The target is the bacterial CRISPR-associated endoribonuclease Cas2.

Target sequence: MWIVVMFDLPTDTKAARRAYTYFRKKLLQDGFTMMQYSVYIRHCASEENAEVHFGRVERFVPDDGEVRIISITDKQFERMRVYWGKRRKPPEHPPAQLELF

Starting minibinder sequence: GSEASVRAFVAAAREVVANAGDPERRNAAFRRAFRVALRLQAYIAGDDDADIEDFEAGEFLLYNLFRLAEKFLTKEEYERIAPEEFRLDEEAQQ

Predicted complex (target, then binder):
């Protein structure tokens, strides 16, 4: 099974950005990986294991913002539909990221 | 600012791709990319005047660092390179 953590945290102040960075660091230390911006996933071998990680994530949640957490089956994860936007603005940063992968 | 960090990261990332068939050179380049991303994160976390653009660049580098690792490294290679704060905890390794 997979745990999916989705968040919308403020970034408008230095304190907000530090809280954001701390929460992300705690997710990574707990074995989550970034699926996309503000969406982190972790595989768990059992529901008991998943409950441990739910409890840990709840302790890391910042005071401000929104965090949503759900578990899905391996079958549901494998059936995830991924779409690529047909129009993309060139980023201010180099487009090399798209060229590298 | 963050502009130099982005350029250094892109250069290292391109070396990872170019050396996909040479684990030693690939992993050394990945280490350099990781180091650049961490320096920017330290700048953002410090008492410097990092702004929202620097923060966004930091997130951009981390996102692409993890995508690079997923595509080119094994889990074992990543774990050997990643600093302690970016490794799975002991419970996650079991």
């Amino acid at each position: 099974m997979w745990i999916v953590v989705m968040f919308d945290l403020p970034t408008d102040t230095k304190a907000a950005r530090r809280a954001y960075t701390y929460f992300r660091k705690k997710l990574l230390q707990d074995g989550f990986t970034m699926m996309q911006y503000s969406v982190y996933i972790r595989h768990c071998a059992s529901e008991e294991n998943a409950e441990v990680h739910f409890g840990r994530v709840e302790r890391f949640v910042p005071d401000d913002g929104e965090v949503r957490i759900i578990s899905i089956t391996d079958k549901q994860f494998e059936r995830m539909r991924v779409y690529w936007g047909k129009r993309r603005k060139p980023p201010e940063h180099p487009p090399a990221q798209l060229e590298l992968f | 600012g963050s502009e130099a960090s982005v350029r250094a990261f892109v250069a290292a990332a391109r070396e990872v791709v170019a050396n996909a068939g040479d684990p030693e050179r690939r992993n050394a380049a990945f280490r350099r990319a990781f180091r650049v991303a961490l320096r920017l994160q330290a700048y953002i976390a410090g008492d410097d005047d990092a702004d929202i653009e620097d923060f966004e660049a930091g997130e951009f580098l981390l996102y692409n660092l993890f995508r690079l690792a997923e595509k080119f490294l094994t889990k074992e290679e990543y774990e050997r390179i990643a600093p302690e704060e970016f490794r799975l905890d002991e419970e996650a390794q079991q």

All structures and outcomes here are computed predictions, untested by experiment.

## Design 1: positions 41, 45 and 90

With Q41->D/A45->L/E90->R in the starting binder, the modelled interface improves greatly. In helix 2, D41 replaces a hydrogen bond to target R24 with a salt bridge and also meets T21. Where alanine only grazed target R18, L45 makes a backbone hydrogen bond to it and lies against T21 and Y22. Position 90 has no stable contact in either form. Charge pairing and added nonpolar contact probably help, though their shares cannot be separated. The binder settles differently, and this design becomes the current lead.

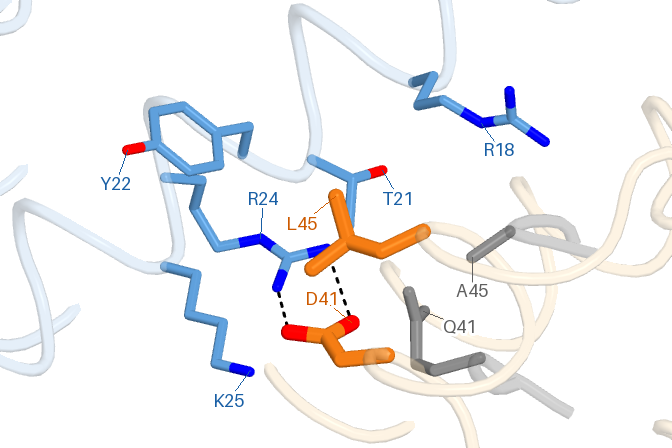
A45->L and Q41->D near target R18, T21, Y22 and R24, with old side chains gray, new ones orange and target residues blue. The close-ups each come from a single predicted structure, whose polar contacts are dashed; the description keeps to bonds found in a majority of the models.

## Design 2: positions 59, 72 and 86

E59->Y/F72->Y/F86->W comes out behind the current lead in the prediction. In helix 3, Y59 touches target Y20 and Y37 but gives up glutamate's hydrogen bond to Y20 and salt bridge to R24. Binder Y72 loses target F101, while W86 in helix 4 adds target K25 as the binder moves. The extra aromatic surface may not repay the lost polar interactions.

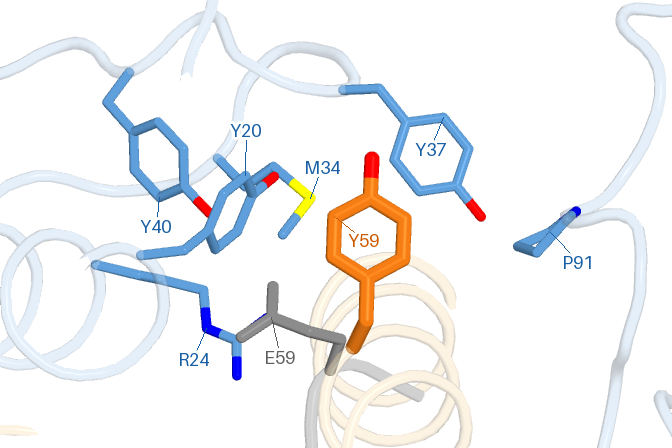
E59->Y beside target Y20, R24 and Y37.

## Design 3: positions 45 and 52

L45->K/I52->W is strongly disfavored by the calculation. The binder cannot be placed reliably, so its new contacts are unknown. In the current lead, L45 rests on target T21 and Y22, and binder I52 on target R17. Lysine may be unwelcome near target R18 and K25, or tryptophan may be too bulky.

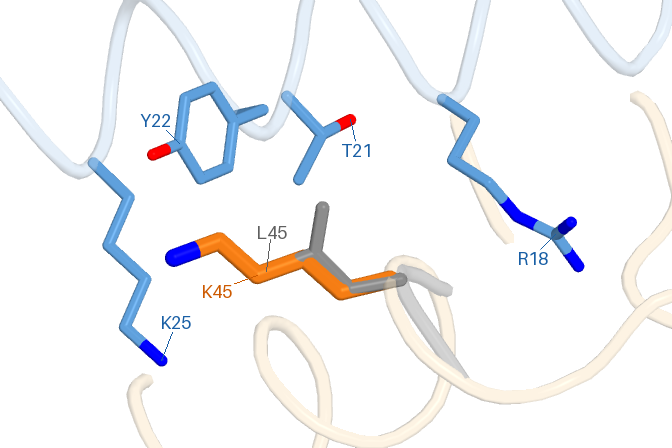
L45->K, overlaid on the earlier design's pose, with target R18, T21, Y22 and K25.

## Design 4: positions 45, 50 and 55

The modelled interface deteriorates sharply with L45->I/A50->L/F55->V, and no dependable binding arrangement emerges. In the current lead, F55 of helix 3 spans target T11, R17 and Y20, a surface valine is probably too small to cover. Isoleucine branches closer to the backbone at binder position 45, and L50 enlarges a loop residue that only brushed target K14. Any of these could contribute.

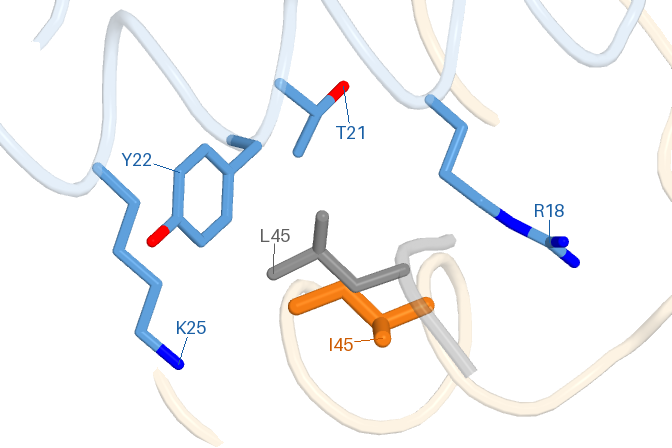
L45->I, superimposed on the earlier design's pose, near target T21 and Y22.

## Design 5: positions 50, 56 and 59

A50->S/E56->I/E59->L falls far behind in the prediction. Binder position 50 still only skims target K14, and position 56 remains without a stable partner. The clearest change in the repositioned binder is at L59, which meets target Y20 and Y37 but can neither hydrogen-bond to Y20 nor pair with R24. As in design 2, this suggests that the carboxylate matters.

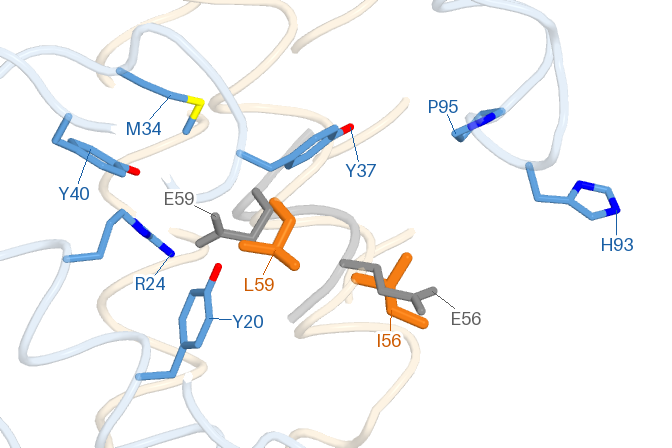
E59->L and E56->I with target Y20, R24, Y37 and H93.

## Design 6: positions 63 and 64

The calculation heavily disfavors Y63->N/N64->I and leaves the binder's placement uncertain. In the current lead, Y63 of helix 3 lies against target M34 and Y37, while its neighbor N64 lightly touches target L98 and F101. Removing a ring from methionine and tyrosine partners is a plausible cost, although the isoleucine may also be responsible.

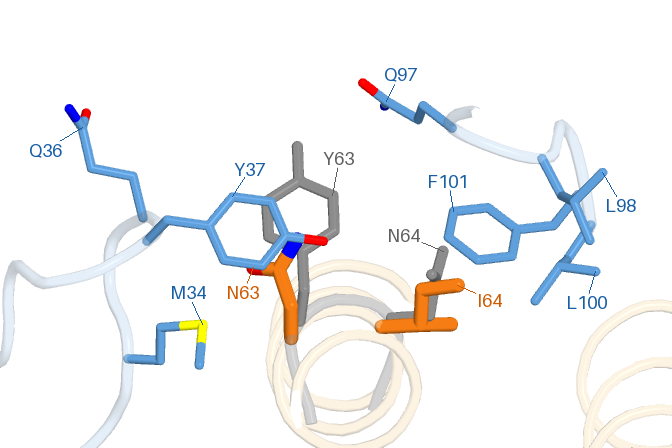
Y63->N and N64->I, overlaid on the earlier design's pose, with target M34, Y37, L98 and F101.

## Design 7: positions 44 and 68

With I44->S/L68->Y, the modelled interface deteriorates severely. In helix 2, serine gives up isoleucine's contact with target T21 and only grazes R17. In helix 3, tyrosine loses leucine's contact with target F101 and scarcely reaches L100. The binder moves, gaining backbone hydrogen bonds at target Q29 but losing contacts at K14 and Y22. Weaker nonpolar packing at either site could explain the result.

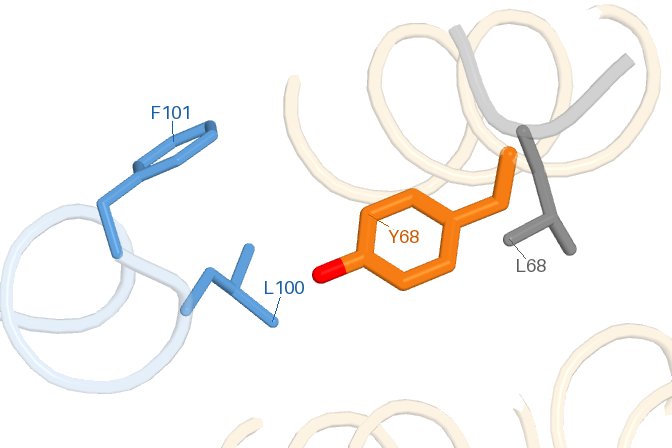
L68->Y near target L100 and F101.

## Design 8: positions 17, 41 and 52

V17->L/D41->E/I52->P is disfavored by the calculation. The longer E41 forms salt bridges with both target R24 and K25, but binder L17 in helix 1 loses target F101, and binder P52 loses target R17. The altered placement also costs contacts from binder I44, L45 and D48. These losses, perhaps with proline disturbing helix 3, appear to outweigh the added charge pair.

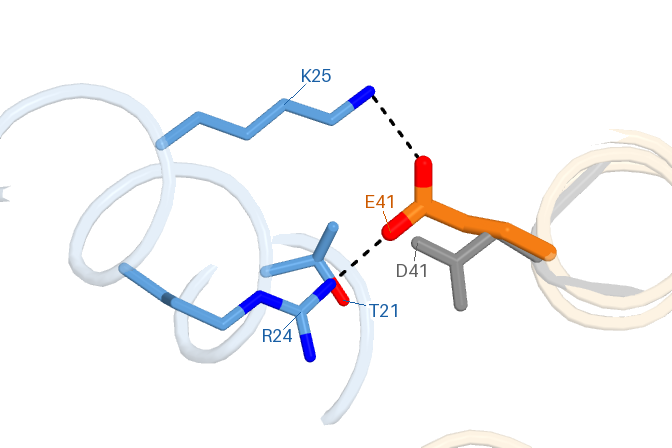
D41->E with target T21, R24 and K25, the old binder overlaid on the new pose.

## Design 9: positions 55, 59 and 66

F55->L/E59->I/F66->K comes out far behind in the prediction, with no trustworthy model of the complex. Three helix 3 features go at once: the ring against target T11, R17 and Y20, the acid paired with target R24, and the ring covering target L28, T33 and M34. Lysine seems poorly suited to that last, largely nonpolar patch, but its effect is not isolated.

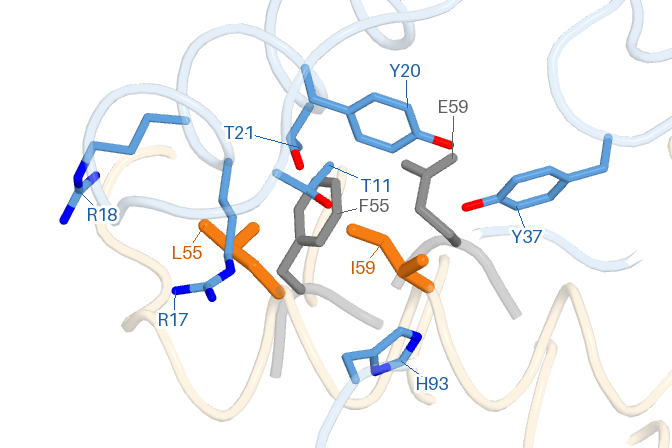
E59->I and F55->L with target T11, R17, Y20 and Y37.

## Design 10: positions 46 and 86

The modelled interface deteriorates with G46->P/F86->D. As the binder repositions, P46 meets target T21 and Y22, but binder I44 and L45 lose contacts in the same area. In helix 4, D86 touches target T33, whereas phenylalanine covered L28 and Q29. Proline may distort the end of helix 2, and aspartate is probably a poor replacement for a ring beside leucine.

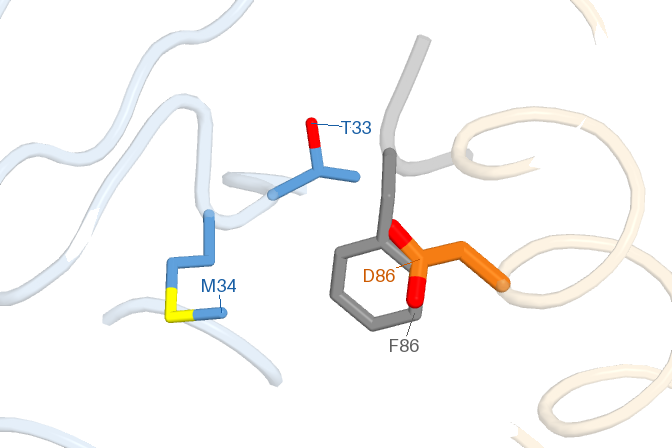
F86->D with target T33 and M34, the old binder superimposed on the new pose.

## Design 11: position 62

The single substitution L62->W is strongly favored by the calculation. This helix 3 position contacts target R24 and L28 both before and after, but the broad indole ring probably covers the arginine and leucine more fully. Elsewhere, binder E59 gains a hydrogen bond to target Y37, binder F60 reaches target A96, and binder Y63 exchanges target M34 for P95. Here the gain belongs to one substitution, and the design becomes the current lead.

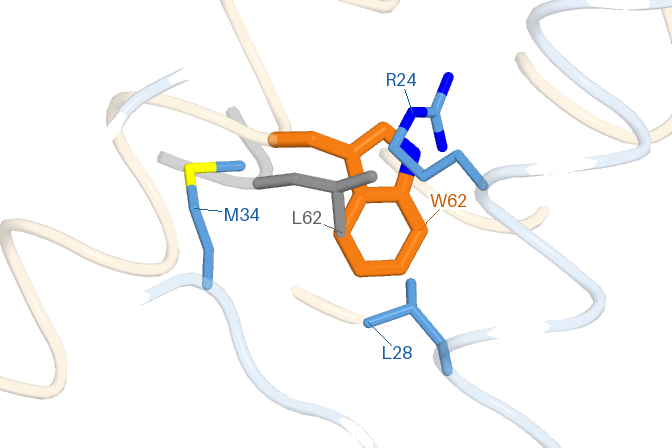
L62->W beside target R24, L28 and M34.

## Design 12: positions 17, 66 and 75

V17->L/F66->V/K75->M comes out behind the current lead in the prediction. Binder L17 keeps target F101 and adds L100, while binder M75 loses faint contacts with target W2 and H43. The small V66 hardly reaches target L28, T33 and M34, all of which phenylalanine covered. Uncovering this patch is the likeliest cost, consistent with design 9.

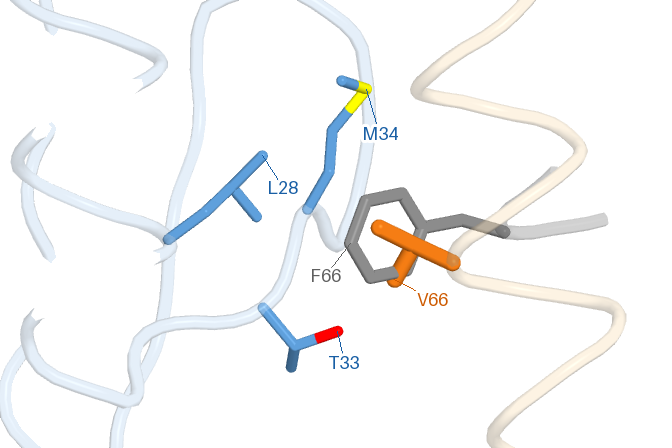
F66->V facing target L28, T33 and M34.

## Design 13: positions 64 and 92

With N64->S/A92->L, the modelled interface deteriorates greatly. In the current lead, N64 hydrogen-bonds to the target backbone at A96 and L98 and lies against Q97 and L98. The shorter serine keeps none of this. In helix 4, L92 gains target H53, but the binder moves and sheds other contacts. Either the lost hydrogen bonds or the added bulk could be responsible.

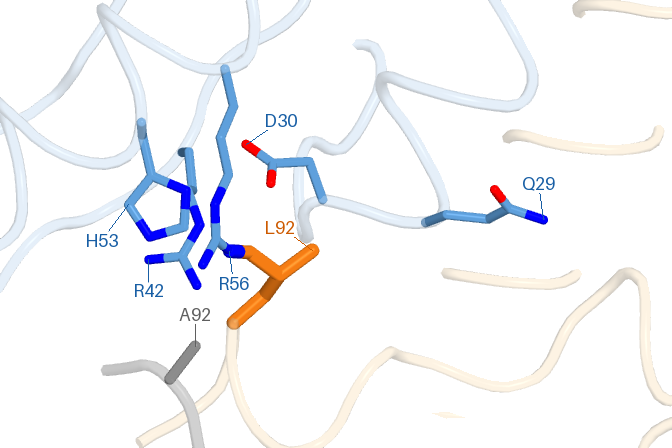
A92->L near target H53 and R56.

## Design 14: positions 44 and 46

I44->K/G46->T comes out ahead in the prediction. In helix 2, K44 keeps the backbone hydrogen bond to target R18 and the packing against T21, and adds a hydrogen bond to T21, despite the nearby positive charge of R24. Binder T46, like glycine, only brushes target R18. Binder Y63 regains target M34, binder R67 bonds to that residue's backbone, and binder D89 pairs with target K25, while some contacts gained in design 11 disappear. The new polar interactions may outweigh the repulsion. Both substitutions pass into the current lead.

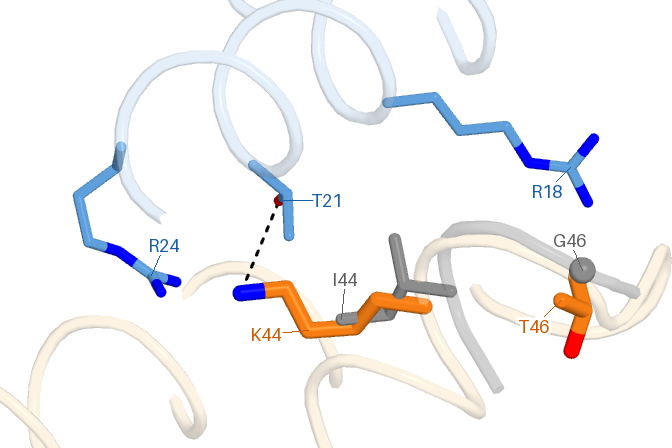
I44->K and G46->T with target R18, T21 and R24.

## Design 15: positions 9, 48 and 63

The calculation disfavors F9->V/D48->E/Y63->E. In helix 1, valine retains little of phenylalanine's contact with target L98. In the loop, E48 keeps the backbone hydrogen bond to target K14 but loses the salt bridge to R18. Binder E63 still meets target M34 but no longer Y37. Each substitution gives something up, so the cost may be shared.

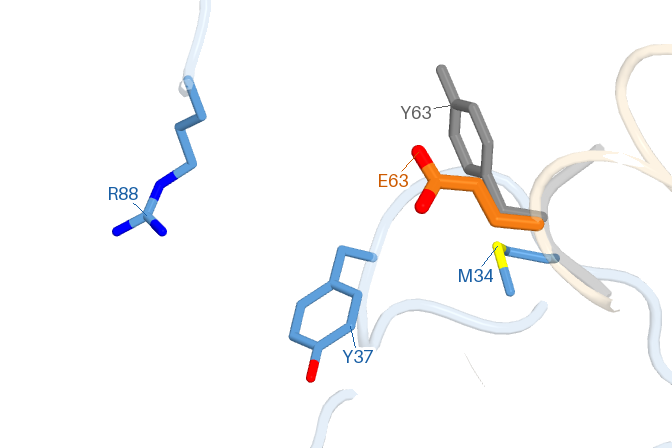
Y63->E with target M34, Y37 and R88.

## Design 16: position 10

V10->L comes out about level with the current lead in the prediction. Leucine in helix 1 turns a marginal contact with target L98 into a firmer one, and binder E56 gains a hydrogen bond to target H93. The contacts do not explain why no benefit follows, and the substitution is not kept.

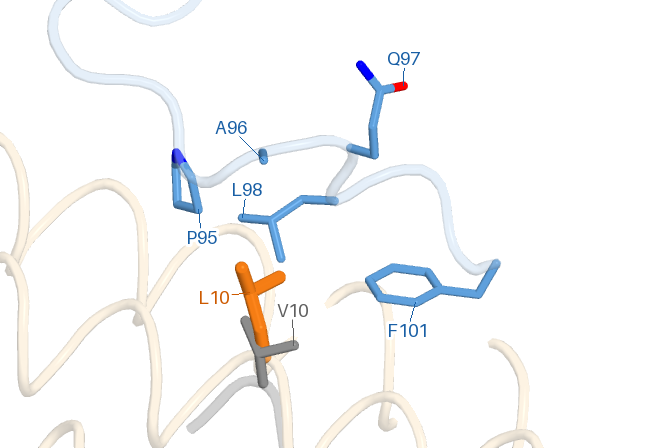
V10->L near target L98 and F101.

## What the predictions favor

The best overall is design 14, far ahead of the start in the prediction. It carries Q41->D/I44->K/A45->L/G46->T/L62->W/E90->R.

Final sequence: GSEASVRAFVAAAREVVANAGDPERRNAAFRRAFRVALRLDAYKLTDDDADIEDFEAGEFLWYNLFRLAEKFLTKEEYERIAPEEFRLDREAQQ

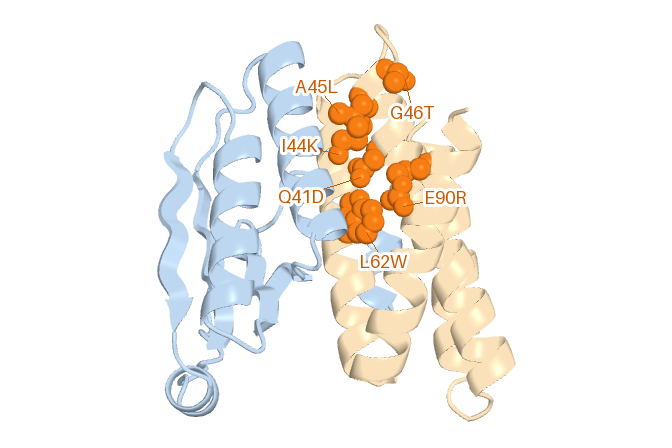
The final complex, with the target pale blue, the binder pale orange and side chains that differ from the start as orange spheres.

The predictions favor an aromatic face on binder helix 3. Tryptophan at 62, against target R24 and L28, has the most direct support. Combined substitutions also point to keeping binder F55 against target T11, R17 and Y20, binder Y63 against target M34 and Y37, and binder F66 over target L28, T33 and M34. Binder F9 and F86 extend the nonpolar contact to target L98 and L28, respectively.

Around this face, the calculation favors acids opposite the target's basic helix: binder D41 and E59 pair with target R24, binder D48 with target R18, and binder D89 with target K25. Near target T21 and Y22, it favors leucine at binder position 45 and accepts a lysine at 44 that both packs and hydrogen-bonds. Asparagine appears suited to binder position 64, beside the target's C-terminal tail.

The changes to avoid, as inferred from designs with several substitutions, are shrinking the interface rings or replacing them with charges, removing the acid at 59, and placing proline at 46 or 52. An added contact does not by itself ensure better predicted binding.